Tuning an antibody against an MmcQ/YjbR family protein

The starting design is an antibody Fv that sits across a helix of its target, an MmcQ/YjbR family DNA-binding protein, with both VH and VL making contact. All structures and binding effects described here come from computation, and none has been measured.

Target sequence: MSRELVNEICAAQPGAEWSDPWGGGHDCWKIGGKTFAVTGAVGTHVSVKTDSVEMAEFLIETGVAERAAYLHRSWVALPLDSAPDELAHRIRHSYRLVRGALPKKVQATLPSL

Starting design: VH: QVQLVQSGAEVKKPGSSVKVSCKASGGSLYKYIISWVRQAPGQGLEWMGWIMPSEVLKNYAQKFQGRVIITADESSNTAYMELNSLKSEDTAVYYCAKPNPRFIVSSSDNKKEEEEIWGQGTMVTVSS VL: DIVLTQTPLSLPVSLGDQASISCRSSQSVLNSYGSTRLHWYLQKPGQSPKLLIYKVSNRASGVPDRFSGSGSGTDFTLKISRVEAEDLGVYFCSQVGFGFRITFGAGTKLELK

Residues are numbered sequentially along each chain, and antibody residues carry a VH or VL tag. The target helix presents E54, M55, E57, F58, I60, E61 and T62. VH I33, W50, M52, L57 and V105 gather around its F58, along with VL F100. VL R37 forms a salt bridge with target E61, while VH E55 forms one with R90 on another target helix. Each mutant is compared with the baseline, meaning the best design so far.

1. What happens with VL G99->K in CDR-L3? The swap is predicted to be harmless, with no real gain, so the baseline stays. The glycine makes a backbone-to-backbone hydrogen bond with target E61, and the lysine still bonds to E61 through its backbone. Its positive charge finds no salt bridge. Elsewhere, VH S108 gains a hydrogen bond to target E54, while VH S107 loses its bonding to E57 and VL Y33 no longer rests against E61. These shifts may roughly cancel.

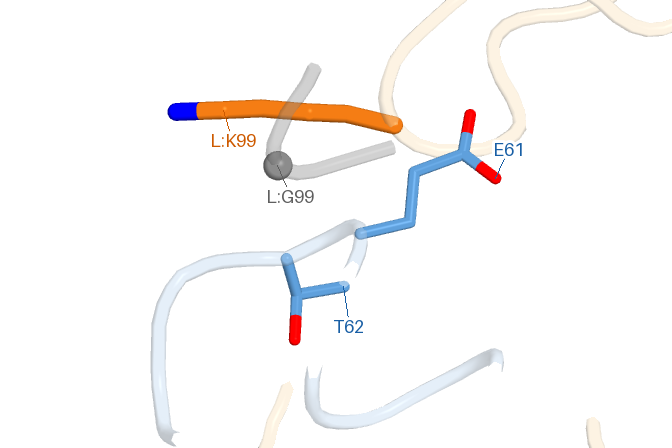
VL G99->K beside target E61 and T62, with the old residue in gray, the new one in orange and target residues in blue. Only one of the repeated predictions is pictured each time, with dashes for its possible hydrogen bonds; only those that persist from model to model count as bonds in the text.

2. How does VH E55->D / VH L57->V / VL F100->Q fare? This mutant is predicted to bind worse. In the baseline, VH E55 pairs with target R90, VH L57 lies against F58 and V64, and VL F100 covers F58, E61 and T62. The swaps shorten the first two side chains and make the third polar. The mutant cannot be placed reliably on the target, so its contacts are unknown and no single swap can be blamed.

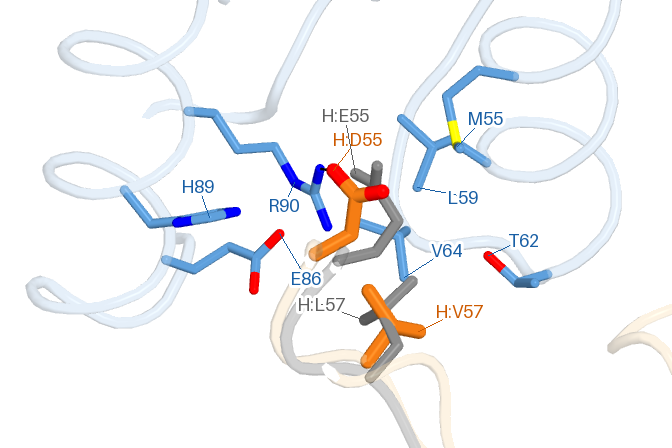
VH E55->D and VH L57->V among target residues including M55, V64, H89 and R90.

3. What about VH S106->P in CDR-H3? On its own, this swap is predicted to be harmful. The serine hydrogen-bonds to target E57 through both backbone and side chain. Proline has neither a backbone NH nor a hydroxyl, and it restricts the loop's shape. Either change could matter in this setting, but the mutant has no dependable pose to confirm it.

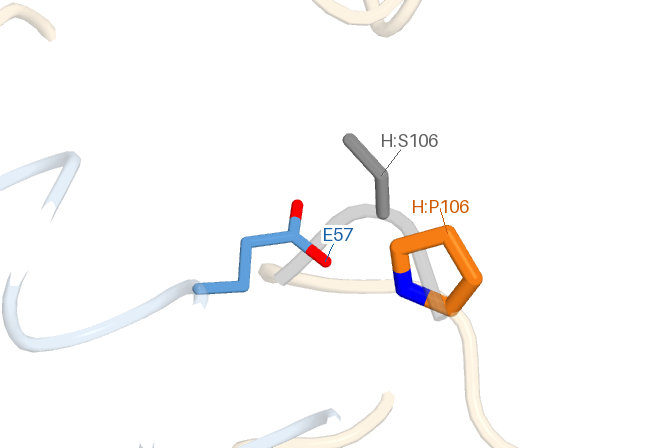
VH S106->P near target E57, with the mutant overlaid on the baseline's pose.

4. What does VH E55->D do by itself? The mutant is predicted to bind worse. The glutamate in CDR-H2 leans on target M55 and holds R90 through a salt bridge and a backbone hydrogen bond, despite the like charge of D51 nearby. Aspartate keeps the charge but is one carbon shorter. Its position is uncertain, though a reasonable inference is that reach matters here.

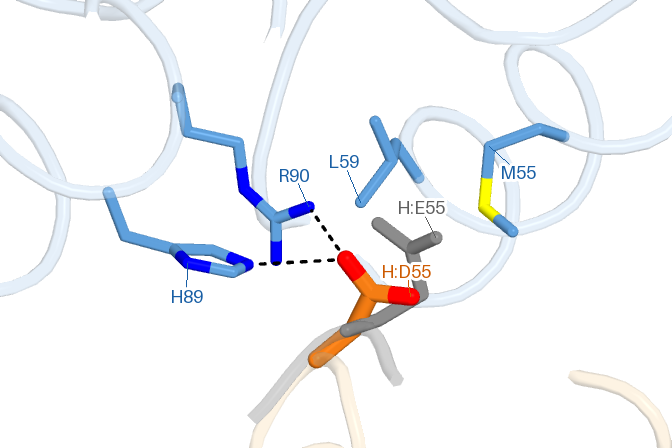
VH E55->D with target M55, L59, H89 and R90.

5. Where does VH S54->A / VL F98->H / VL G99->Y lead? The combination is predicted to be harmful. Beforehand, VH S54 just grazes target H89, VL F98 lies over E61 and G63, and VL G99 bonds to the E61 backbone. A more polar ring beside a bulky new tyrosine might disturb CDR-L3, but no trustworthy pose emerges and the swaps cannot be judged separately.

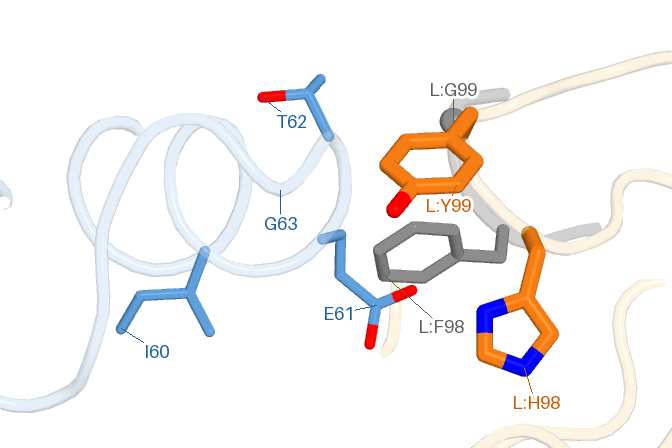
VL F98->H and VL G99->Y overlaid on the baseline's pose, near target I60, E61, T62 and G63.

6. How does the design respond to VL F100->M? It is predicted to bind better, and this mutant becomes the baseline. The phenylalanine touches target F58, E61 and T62, whereas the methionine keeps only F58. A flexible hydrophobic chain may settle against that ring more comfortably than a rigid aromatic does, though the contacts alone do not explain the gain.

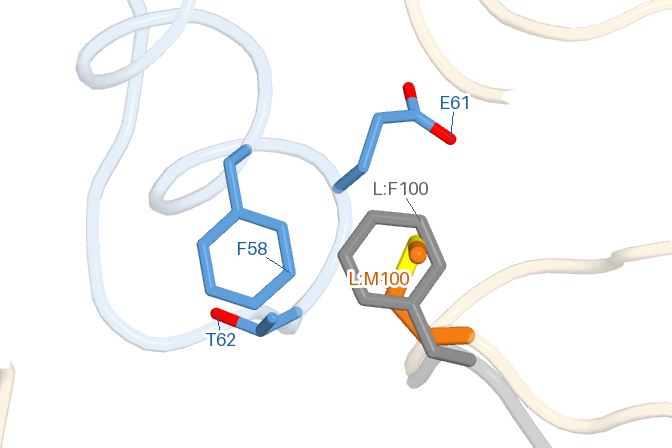
VL F100->M with target F58, E61 and T62.

7. What comes of VH S106->G? This mutant is predicted to bind worse. Glycine drops the hydroxyl that bonds to target E57 and gives the loop more freedom. With no reliable pose, one can only suggest that, in this baseline, the serine helps steady CDR-H3 against the helix.

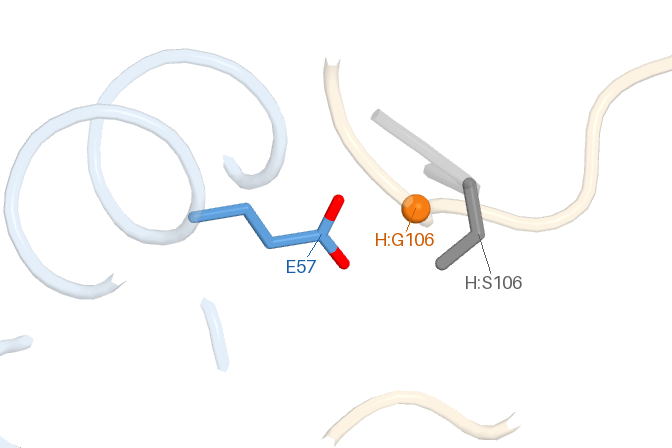
VH S106->G next to target E57.

8. What is the effect of VH P101->L / VH N110->R / VL G99->V? Together the swaps are predicted to be harmful. VH P101 has no lasting contact with the target, VH N110 only brushes E54, and VL G99 supplies the backbone bond to E61. Losing a proline could reshape CDR-H3, and a branched valine could strain CDR-L3. The mutant's placement is too uncertain to tell.

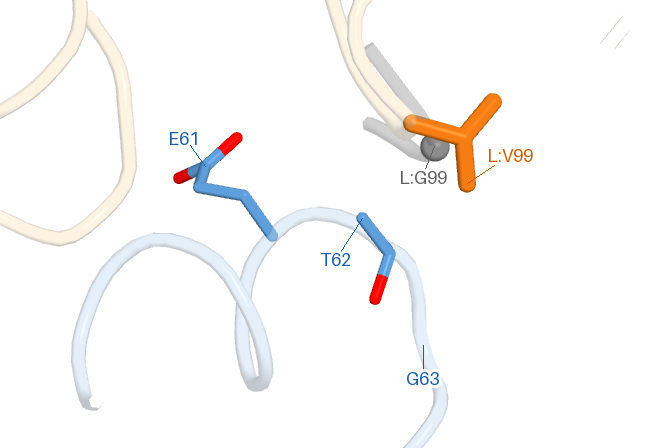
VL G99->V with target E61, T62 and G63.

9. Does VH D109->S change anything? The swap is predicted to be harmless but no improvement, and it is not kept. The aspartate makes only glancing contact with target V53 and E54. Serine removes a negative charge near E54 and bonds to it through the backbone. That looks favorable, yet it brings no clear benefit, perhaps because this spot lies at the rim of the interface.

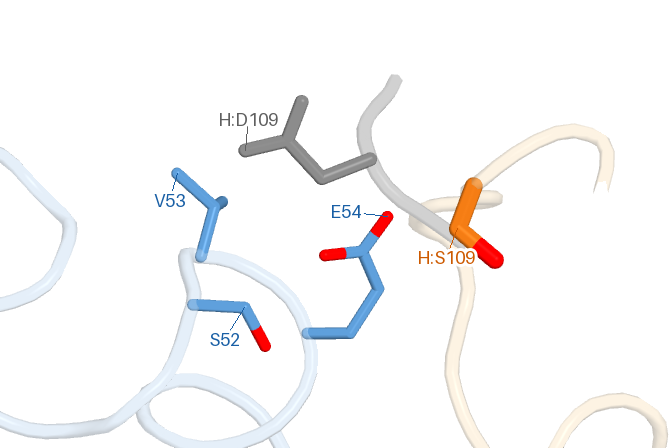
VH D109->S near target S52, V53 and E54.

10. How does VH L57->V do alone? The mutant is predicted to bind about as well as the baseline, which stays in place. Valine meets target F58 and V64 just as leucine does, and VH S54 picks up a backbone hydrogen bond to H89. Either hydrophobic side chain seems adequate for this patch.

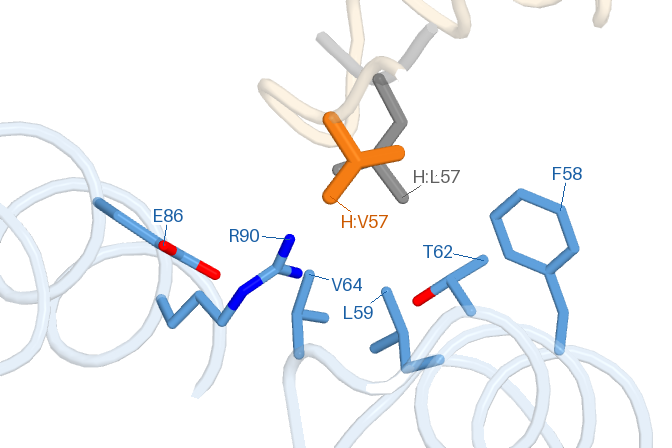
VH L57->V among target residues including F58, L59, T62 and V64.

11. What follows from VH V105->T / VH K111->Q / VL F98->I? This mutant is predicted to bind far worse. In the baseline, VH V105 nestles against target E54, E57 and F58, VL F98 covers E61 and G63, and VH K111 has no regular contact. Threonine would put a hydroxyl beside the F58 ring, and isoleucine would remove a flat aromatic face. Both are plausible costs, but neither is isolated, and there is no credible pose to inspect.

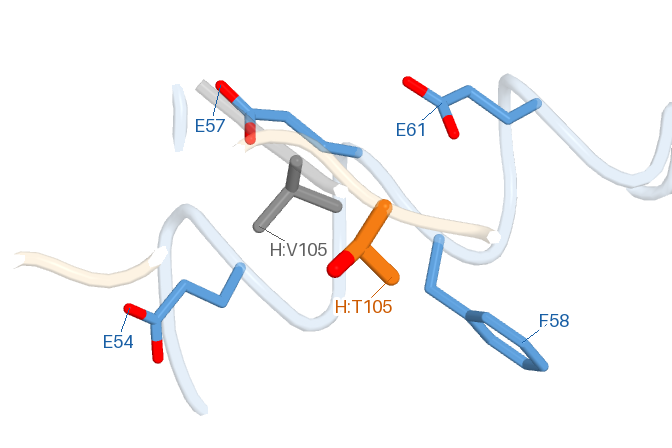
VH V105->T with target E54, E57, F58 and E61.

12. How about VH S106->P / VL S32->Q / VL Y33->F? The mutant is predicted to bind better and becomes the baseline, with all three swaps carried forward. In CDR-L1, VL S32 hardly reaches target E61, whereas the longer glutamine hydrogen-bonds to it. VL F33 keeps the tyrosine's contacts with E57, I60 and E61. VH P106 gives up the serine's bonds to E57 and lightly touches E54. Around them, VH I104 gains contact with target F58 and VH S54 bonds to H89, while VH W50 leaves F58, VH V105 leaves E57, and VH S107 loses its backbone bond to E57. Proline alone was predicted to be harmful in mutant 3, so its effect appears to depend on its company, which now also includes VL M100. No one swap can take the credit.

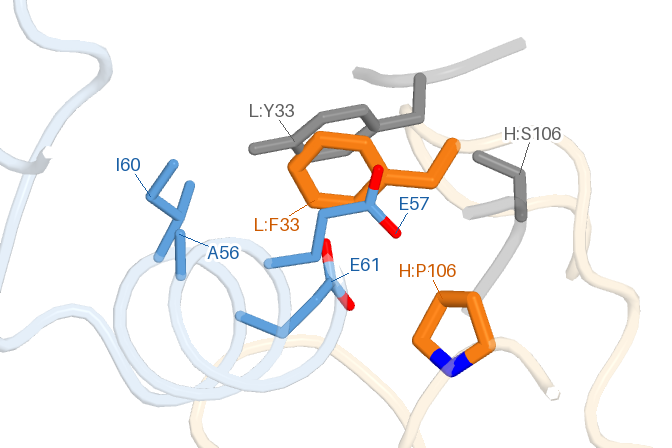
VL Y33->F and VH S106->P with target A56, E57, I60 and E61.

13. What does VH M52->F do in CDR-H2? It is predicted to be helpful and joins the baseline. Both the methionine and the phenylalanine press against target F58. The partner is unchanged, so any explanation is an inference: a ring may offer a broader, firmer surface for aromatic packing.

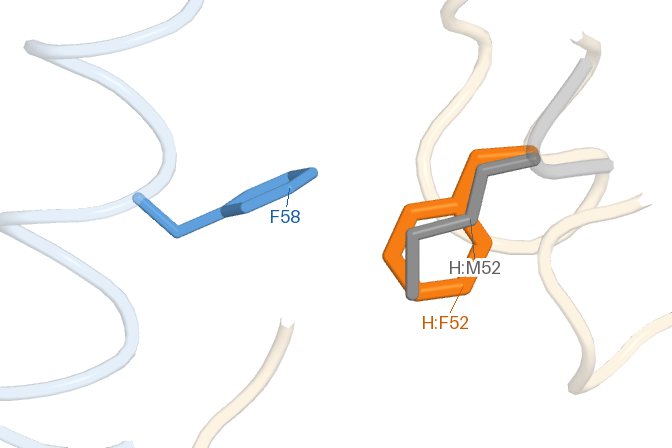
VH M52->F beside target F58.

14. What does VL G99->V do as a single swap? The mutant is predicted to bind far worse, and the baseline stands. The glycine's backbone bonds to that of target E61, while the valine mutant has no convincing pose. Lysine was tolerated in an earlier baseline, so simply having a side chain is unlikely to be the problem. Branching next to the backbone may be what this loop cannot accommodate.

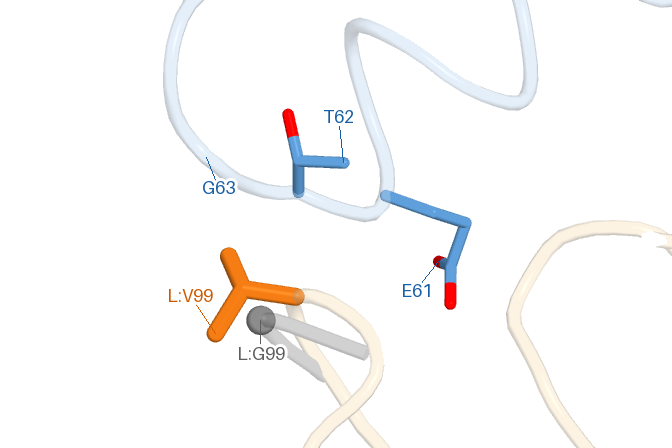
VL G99->V overlaid on the baseline's pose, with target E61, T62 and G63.

The best design overall is mutant 13, which carries VH M52->F / VH S106->P / VL S32->Q / VL Y33->F / VL F100->M. It is predicted to bind far better than the starting design, although confidence in its modelled interface is only moderate.

Final design: VH: QVQLVQSGAEVKKPGSSVKVSCKASGGSLYKYIISWVRQAPGQGLEWMGWIFPSEVLKNYAQKFQGRVIITADESSNTAYMELNSLKSEDTAVYYCAKPNPRFIVPSSDNKKEEEEIWGQGTMVTVSS VL: DIVLTQTPLSLPVSLGDQASISCRSSQSVLNQFGSTRLHWYLQKPGQSPKLLIYKVSNRASGVPDRFSGSGSGTDFTLKISRVEAEDLGVYFCSQVGFGMRITFGAGTKLELK

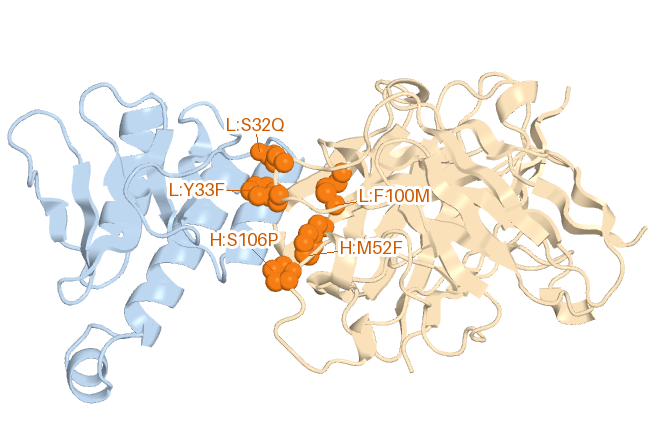
The whole final complex, with the target in pale blue, the antibody in pale orange and side chains that differ from the start as orange spheres.

So what does this target want? The predictions favor a hydrophobic cradle for its F58, built from VH I33, F52, I104 and V105 plus VL M100, with a ring preferred at VH 52 and a flexible chain at VL 100. Target E61 is the other hub. It takes a salt bridge from VL R37, hydrogen bonds from VL Q32 and the VL G99 backbone, and aromatic cover from VL F33 and F98. Toward target R90, the predictions favor glutamate at VH 55, while leucine or valine at VH 57 suits target V64.

They argue against aspartate at VH 55, valine at VL 99, and glycine or proline at VH 106 as a lone swap, though proline is part of the best combination. Replacing VH V105 or VL F98 also looks risky, but that evidence comes only from mutants with several swaps.